Engineer: The target is the Integrase DNA-binding domain-containing protein from Gallibacterium anatis: MAKFIKPLTETRIKLLKPKQTPYSDGNNLYLHVYNANKKTFLFWYTDPISKKRLKRKIGEHPDLSLEEARETTRRYNKLISKGLDPFQYLADQAKEEEKQKITLYEFAQIWKDTKIGIVDKIVAKTGGNP

The starting antibody Fv, numbered sequentially along each chain, is: VH: EVQLVESGGGLVQPGKSLKLSCEASGFTFSDKFMHWVRQAPGRGLESVAYINLDSSFIKYADAVKGRFTVSRDNAKNLLFLQMNILKSEDTAMYYCARQTSGLDYWGQGTMVTVSS VL: DIQMTQSPSSLPASLGDRVTINCQASQDVGEGLNWYQQKPGKAPKLLIYYVDNLADGVPSRFSGSGSGRDSSFTISSLESEDIGSYYCQQMEDNLSTFGPGTKLEIK

The two are predicted to dock like this:
């Protein structure tokens, strides 16, 4: 564990002065205060694959609340603990979900052809709705 | 393509005033903290002041507090340093610098000489 | 105010040498520690930000390390173009402060 970090609170965030560098909340969550109306939550972490320090915006306070930002970083830190890059993992997951939708569409087309009693048809298409 | 160009330096007597300007181009000026940094001849770098995006937060070195005023005009991409009650120890090259994670672009500086 | 020191103040070195410059802060500066190069007659240039991140276009022979109050800057193999002064800077306090500088010379 690194040094003690004073966690943010919604009350404290309202009073934070602009600062050249971000304020830490712990667990790779930071808040960069540019002025009273621009406060940006950042996830600033060591990529488990490349080992580089990476900094990614997660949202703007108050549209993204402190608790919502913490929930997001908890999900990301869990993926990091498994050796996964959170952003690559989520992109890969989205691609796999699209493949599953295509597969279900293909099964639906085969089912319709078989149920109608039409001659055998090899379905080689992808795409469509669930 | 990022450029910062300082102007307004020169020779001035102690107790007098100068106003420095820095013209920015090649980036969104209104999104950046901006800094003035000075360097006396043969000496190291010394922070003078910085200003946030909308001038709502400004910091000065103790040595210039009450005498110098930083300001910015985001519509014209200009940063200013008004220097009043100049002293010989204010003699330096004055740089403006853009802040990202560090001071990643600097102008070439404008020389201010305060001498009798 | 955070006071910054650097050692050595002057560093004669030979081409190809590994060069290390140290920086110490009067209190913990976290990751808010940067390094600049200034060649004679030129404006400073950012080399390293946040302790160990290389700025764009900076050769890989430059590196930074450190934690808390102690940081260092290293040139793995000195080249003639590396002559100049080097400054550390903290950016965690209200007003950032620079170290006094290290003059790097070819002997």
């Amino acid at each position: 564990m690194a040094k003690f970090i004073k966690p943010l609170t919604e009350t404290r965030i309202k009073l934070l002065k602009p600062k050249q560098t971000p304020y830490s909340d712990g667990n790779n969550l930071y808040l960069h205060v540019y002025n009273a109306n621009k406060k940006t939550f950042l996830f600033w972490y060591t990529d488990p694959i490349s080992k580089k320090r990476l900094k990614r915006k997660i949202g703007e306070h108050p549209d993204l609340s402190l608790e919502e930002a913490r929930e997001t970083t908890r999900r990301y830190n869990k993926l990091i603990s498994k050796g996964l890059d959170p952003f690559q993992y989520l992109a890969d997951q989205a691609k796999e979900e699209e493949k599953q939708k295509i597969t279900l569409y293909e099964f639906a087309q085969i089912w319709k052809d078989t149920k109608i009693g039409i001659v055998d048809k090899i379905v080689a298409k992808t795409g469509g709705n669930p | 393509e990022v450029q910062l160009v300082e102007s307004g330096g020169g020779l001035v007597q102690p107790g007098k005033s100068l106003k420095l300007s820095c013209e920015a181009s090649g980036f969104t000026f209104s999104d950046k903290f901006m800094h003035w940094v000075r360097q006396a001849p043969g000496r190291g770098l010394e922070s003078v002041a910085y200003i946030n995006l909308d001038s709502s937060f400004i910091k000065y070195a103790d040595a210039v507090k009450g005498r110098f005023t930083v300001s910015r005009d985001n519509a014209k991409n200009l940063l200013f340093l008004q220097m009043n009650i100049l002293k010989s120890e204010d003699t330096a090259m004055y740089y403006c610098a853009r802040q990202t994670s560090g001071l990643d672009y600097w102008g070439q500086g404008t020389m201010v000489t305060v001498s009798s | 105010d955070i006071q910054m020191t650097q050692s050595p103040s002057s560093l004669p070195a030979s081409l190809g040498d590994r060069v290390t410059i140290n920086c110490q802060a009067s209190q913990d500066v976290g990751e808010g520690l940067n390094w600049y190069q200034q060649k004679p007659g030129k404006a400073p240039k950012l080399l390293i930000y946040y302790v160990d991140n290389l700025a764009d276009g900076v050769p890989s022979r430059f590196s930074g390390s450190g934690s808390g109050r102690d940081s260092s800057f290293t040139i793995s193999s000195l080249e003639s173009e590396d002559i100049g002064s080097y400054y550390c800077q903290q950016m965690e306090d209200n007003l950032s402060t620079f170290g006094p500088g290290t003059k790097l010379e070819i002997k």

Analyst: All structures and changes in binding here are predictions, not measurements.

Engineer: What do L:E92S and L:L95R do in the light chain's CDR-L3?

Analyst: The design scores about level with the start, which remains the baseline. L:E92 only grazes the target's K19 and T21, and serine grazes K19. Arginine at L:95 just reaches Q20, while L:N94 loses its backbone hydrogen bond to Q20.

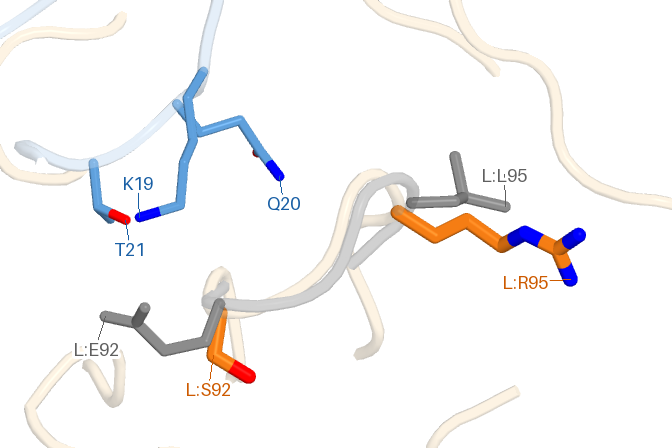
L:E92S and L:L95R near K19, Q20 and T21, with old side chains gray, new ones orange and target residues blue. The close-ups each come from a single predicted structure, whose polar contacts are dashed; only those that persist from model to model count as bonds in the text.

Engineer: What about the heavy-chain replacements H:F33W and H:L53D?

Analyst: This is predicted to bind better and becomes the baseline. In CDR-H1, phenylalanine rests against K19 and Y34, and the larger tryptophan also covers P18 and Q20. In CDR-H2, H:53 trades packing on Y34 for a hydrogen bond to N35, which H:D54 gives up. The broader ring plausibly helps, but neither replacement is tested alone.

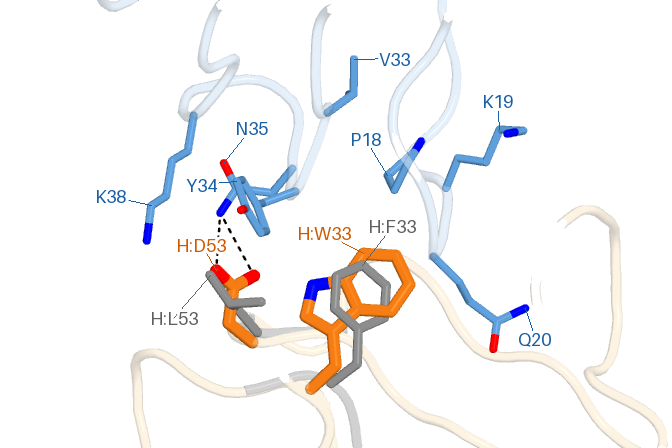
H:F33W and H:L53D beside target residues P18, K19, Q20, Y34 and N35.

Engineer: And H:T100D with L:M91A?

Analyst: It scores above the baseline, so both carry forward. H:100 in CDR-H3 has no lasting contact before or after, and alanine at L:91 lies against Q20 as methionine does. L:Y50 gains a hydrogen bond to Q20's backbone, while L:N94 loses its bond to Q20. These contacts don't clearly explain the gain.

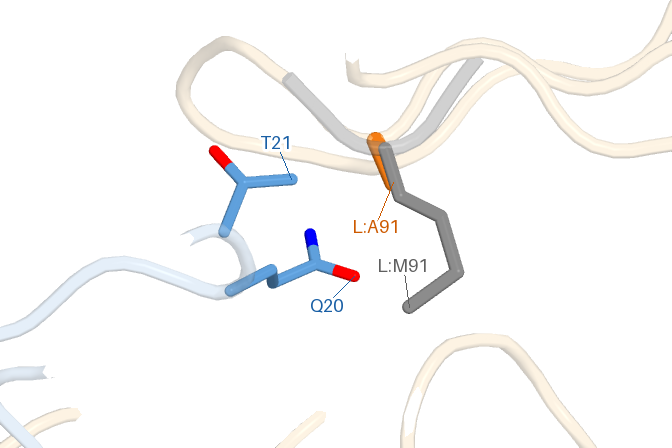
L:M91A beside Q20 and T21.

Engineer: How do H:D53G and H:D54E fare?

Analyst: Far below the baseline, with no reliable placement on the target. In the baseline, H:D53 hydrogen-bonds to N35 and H:D54 sits against it. Glycine removes one side chain and glutamate lengthens the other, which may spoil the fit around that asparagine.

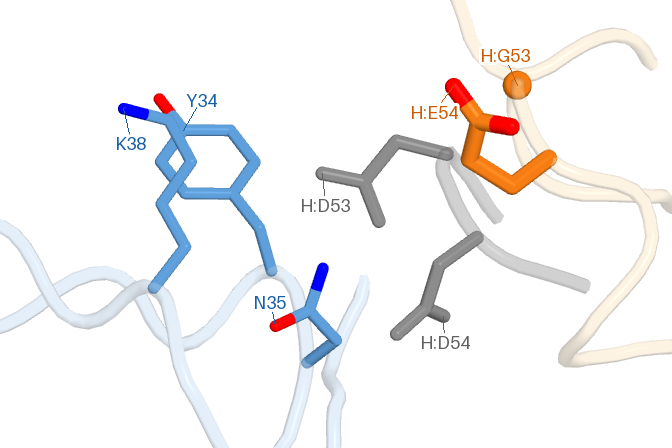
H:D53G and H:D54E near Y34, N35 and K38.

Engineer: Suppose the replacements are H:S56D and L:S96I.

Analyst: Predicted binding is far worse. L:S96 hydrogen-bonds to Q20, whereas isoleucine can only lean on it. H:56 goes from brushing N35 to brushing K38 too. The antibody shifts, forming salt bridges from H:D54 to K38 and H:D100 to K55, but H:D31 loses its bridge to K38 and H:W33 leaves P18 and K19. The new charge pairs apparently cannot compensate.

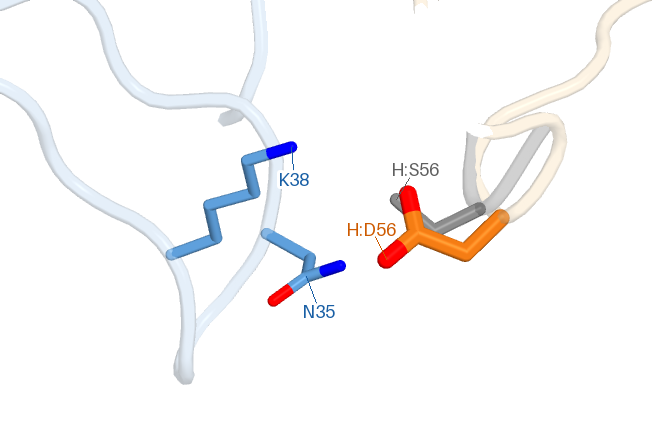
H:S56D near N35 and K38, with the old binder laid onto the new pose.

Engineer: What happens with H:N52G, H:F57V and H:Q99R?

Analyst: The design scores far below the baseline, and its position is uncertain. The original residues all make contact: H:N52 hydrogen-bonds to Y34's backbone, H:F57 covers P18, and H:Q99 nestles against Q20 and bonds to its backbone. Losing the amide, shrinking the ring or adding a long positive side chain could each be responsible.

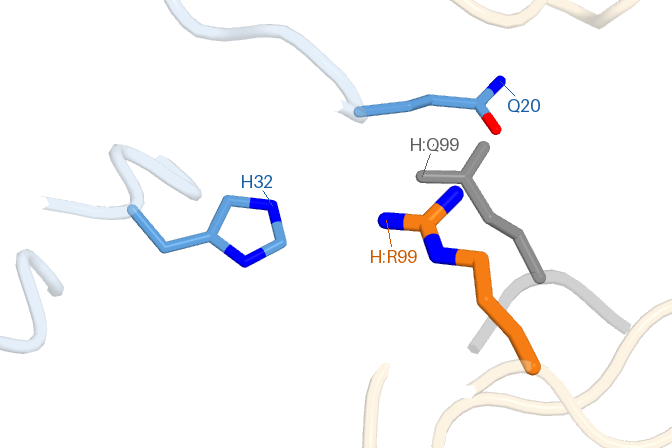
H:Q99R with target residues Q20 and H32.

Engineer: How about H:S56D paired with L:N53K?

Analyst: That is predicted to bind far worse. L:N53 in CDR-L2 lies against W44 and R53, but lysine keeps no stable contact, perhaps repelled by the arginine. The pose moves, and H:D56 forms a salt bridge with K38 where serine only skims N35. H:D100 pairs with K55, but the hydrogen bonds from H:W33 to Y34's backbone and H:D53 to N35 disappear. Both H:S56D designs shift, making it a suspect, though it never appears alone.

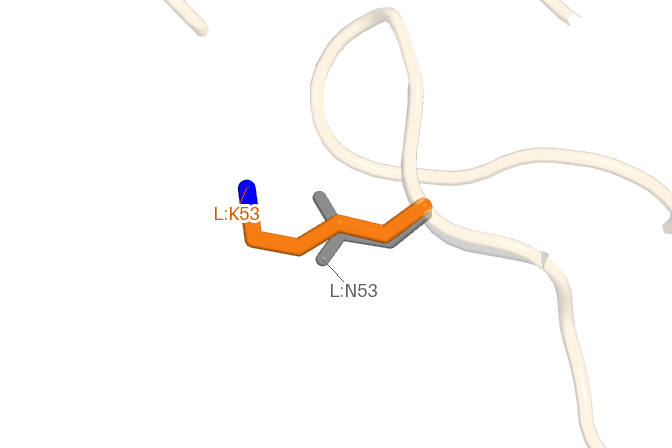
L:N53K, with the old binder laid onto the new pose and no target residue close enough to draw.

Engineer: What comes of H:F57W, H:S101G and L:A91Q?

Analyst: These score above the baseline and all carry forward. At H:57, tryptophan extends the ring's coverage from P18 to K17. Glutamine at L:91 keeps the packing on Q20 and adds a hydrogen bond, as suits a pair of amides. Glycine at H:101 forfeits serine's hydrogen bond to K55. The gains may outweigh that loss, but their shares are unknown.

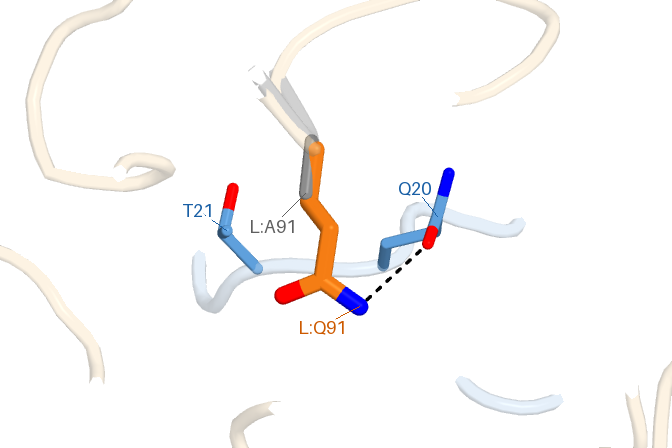
L:A91Q beside Q20 and T21.

Engineer: And H:D53L together with H:W57S?

Analyst: The score falls far below the baseline. Leucine returns to Y34, and the hydrogen bond to N35 passes from H:53 back to H:D54. Serine touches P18 but misses K17. H:W33 and L:Y50 also lose their bonds to the target's backbone, suggesting that the disturbance spreads beyond CDR-H2.

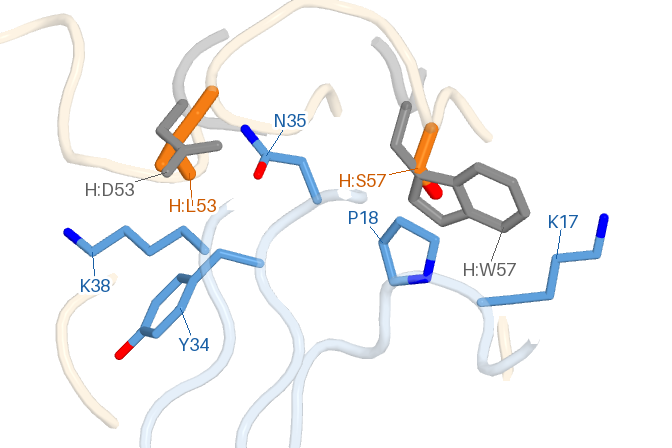
H:D53L and H:W57S near K17, P18, Y34 and N35.

Engineer: Where do H:W33D, H:N52S and H:Q99R land?

Analyst: Far below the baseline, without a dependable pose. Aspartate cannot supply tryptophan's broad surface against P18, K19, Q20 and Y34. The original residues also hydrogen-bond to the target's backbone, H:W33 and H:N52 at Y34 and H:Q99 at Q20. Such bonds need precise reach, which shorter or longer side chains probably miss.

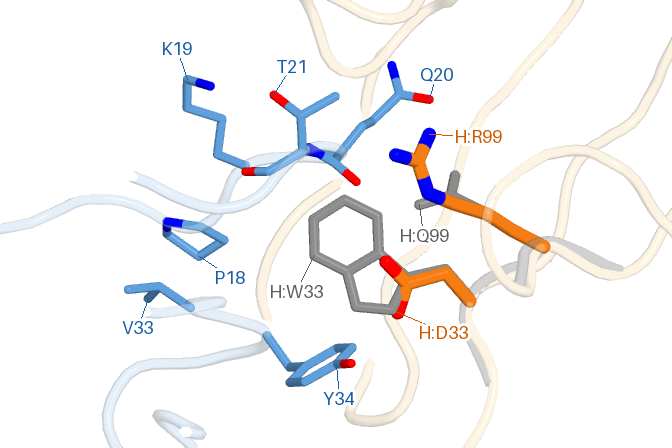
H:W33D and H:Q99R near P18, K19, Q20 and Y34, with the variant laid onto the earlier design's pose.

Engineer: What about H:Y50F and L:Y49S?

Analyst: Binding is predicted to be far worse, and no convincing pose emerges. H:Y50 presses against Q20, and phenylalanine lacks only its hydroxyl. L:Y49, in the framework, hardly reaches K55. Those contacts don't explain so large a drop, though the tyrosines might support neighboring loops.

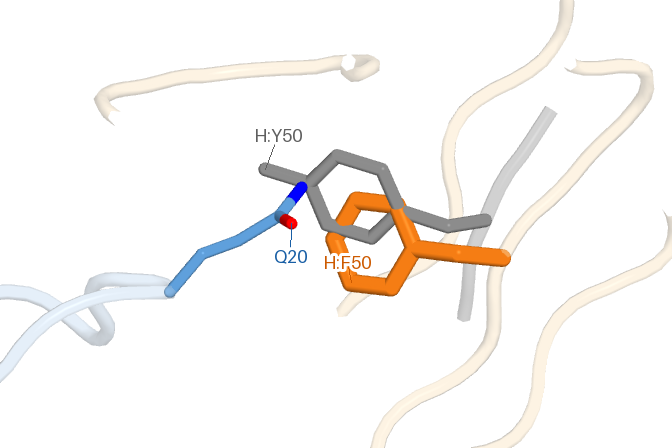
H:Y50F beside Q20.

Engineer: How do H:W33L, L:Y49P and L:L54V compare?

Analyst: They score far below the baseline. Leucine at H:33 retains Q20 and Y34 but loses P18, K19 and the backbone hydrogen bond. Proline drops L:49's faint contact with K55, while L:54 newly grazes K52. L:Y50 loses P22 and its bond to Q20, possibly because the adjacent proline distorts the chain. Additions elsewhere, including a salt bridge from L:E31 to R53, don't rescue the design.

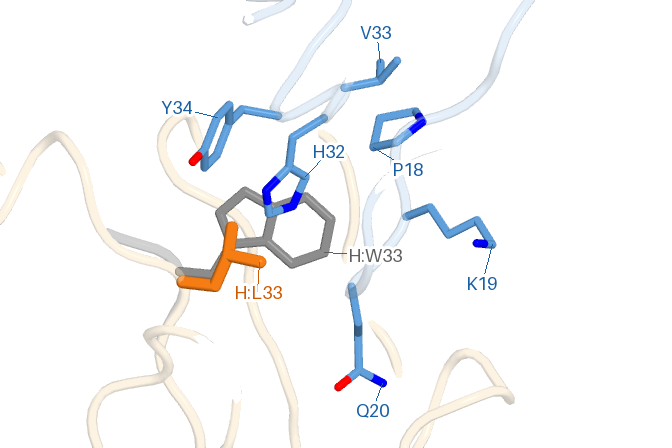
H:W33L near P18, K19, Q20 and Y34.

Engineer: What is the effect of H:D53T with H:W57M?

Analyst: It is predicted to bind worse. Threonine preserves aspartate's hydrogen bond to N35, and methionine touches P18 but not K17. H:D31 also loses its salt bridge to K38. The drop is milder than with leucine and serine here, perhaps because a polar group and some bulk survive.

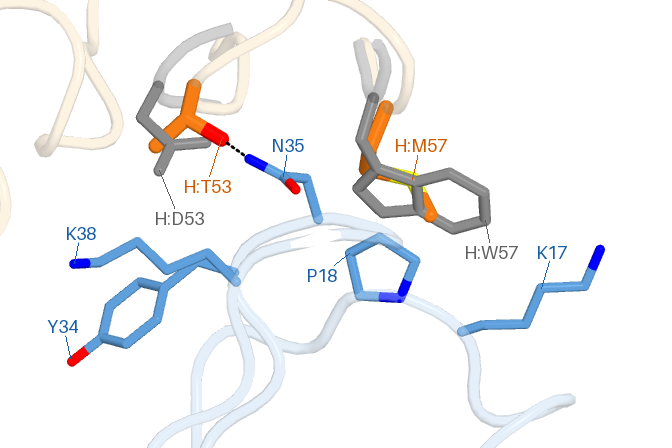
H:D53T and H:W57M near K17, P18, N35 and K38.

Engineer: And H:W33V with L:Q91N?

Analyst: This scores far below the baseline, and its placement is unreliable. Valine has neither tryptophan's span from P18 to Y34 nor its hydrogen-bond donor. Asparagine keeps glutamine's amide but may be too short to bond to Q20. Since alanine serves at L:91 in an earlier baseline, H:33 is the likelier cause.

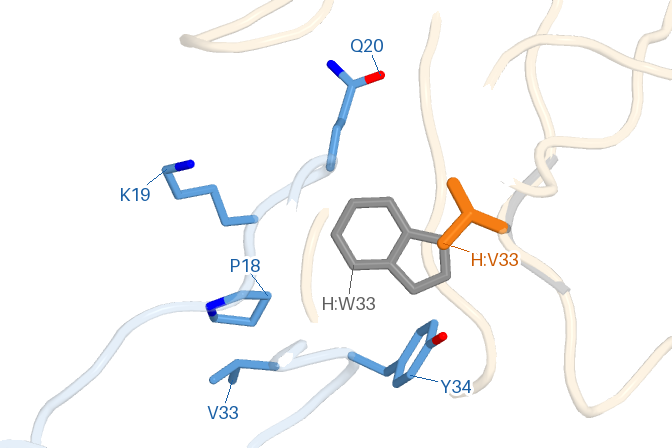
H:W33V near P18, K19, Q20 and Y34, with the variant laid onto the earlier design's pose.

Engineer: What do H:W33N and H:Y50H give?

Analyst: Far worse predicted binding. Asparagine touches and hydrogen-bonds to Y34 but abandons P18, K19 and Q20. Histidine meets Q20 as tyrosine does. The antibody shifts, H:D53 replaces H:D31 as K38's salt-bridge partner, and the bonds from H:N52 to Y34 and H:D53 to N35 break. A hydrogen bond at H:33 seems insufficient without the large ring.

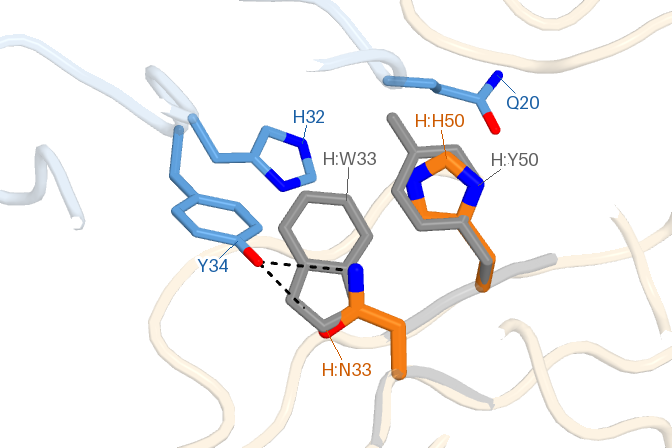
H:W33N and H:Y50H near Q20, H32 and Y34, with the old binder laid onto the new pose.

Engineer: Which design is best overall?

Analyst: The one carrying H:F33W, H:L53D, H:F57W, H:T100D, H:S101G and L:M91Q. It scores far above the start, with moderate confidence in the modelled interface. Its sequence is: VH: EVQLVESGGGLVQPGKSLKLSCEASGFTFSDKWMHWVRQAPGRGLESVAYINDDSSWIKYADAVKGRFTVSRDNAKNLLFLQMNILKSEDTAMYYCARQDGGLDYWGQGTMVTVSS VL: DIQMTQSPSSLPASLGDRVTINCQASQDVGEGLNWYQQKPGKAPKLLIYYVDNLADGVPSRFSGSGSGRDSSFTISSLESEDIGSYYCQQQEDNLSTFGPGTKLEIK

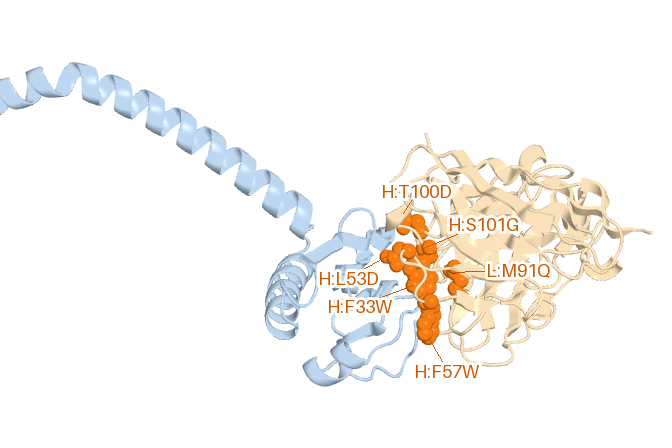
The final complex, with the target pale blue, the binder pale orange and side chains that differ from the start as orange spheres.

Engineer: So what does this target want from a binder?

Analyst: The predictions favor large aromatics against the K17 to P22 loop and nearby strands: H:W33 across P18, K19, Q20 and Y34, H:W57 on K17 and P18, and L:Y50 on T21, P22 and W44. Q20 is the hub, met by H:Y50 and hydrogen-bonded by H:Q99, L:Y50, L:Q91 and L:S96. Short polar side chains suit the strands, with H:N52 at Y34's backbone, H:D53 and H:D54 at N35, and L:N53 at W44. Acidic H:D31 and L:E92 pair with K38 and K19.

The predictions disfavor shrinking either tryptophan, arginine at H:99, aspartate at H:56, and replacing H:N52, H:Y50 or L:Y49, although all were changed only in combination. Extra salt bridges appear to be a poor trade when they cost the aromatic packing and backbone hydrogen bonds.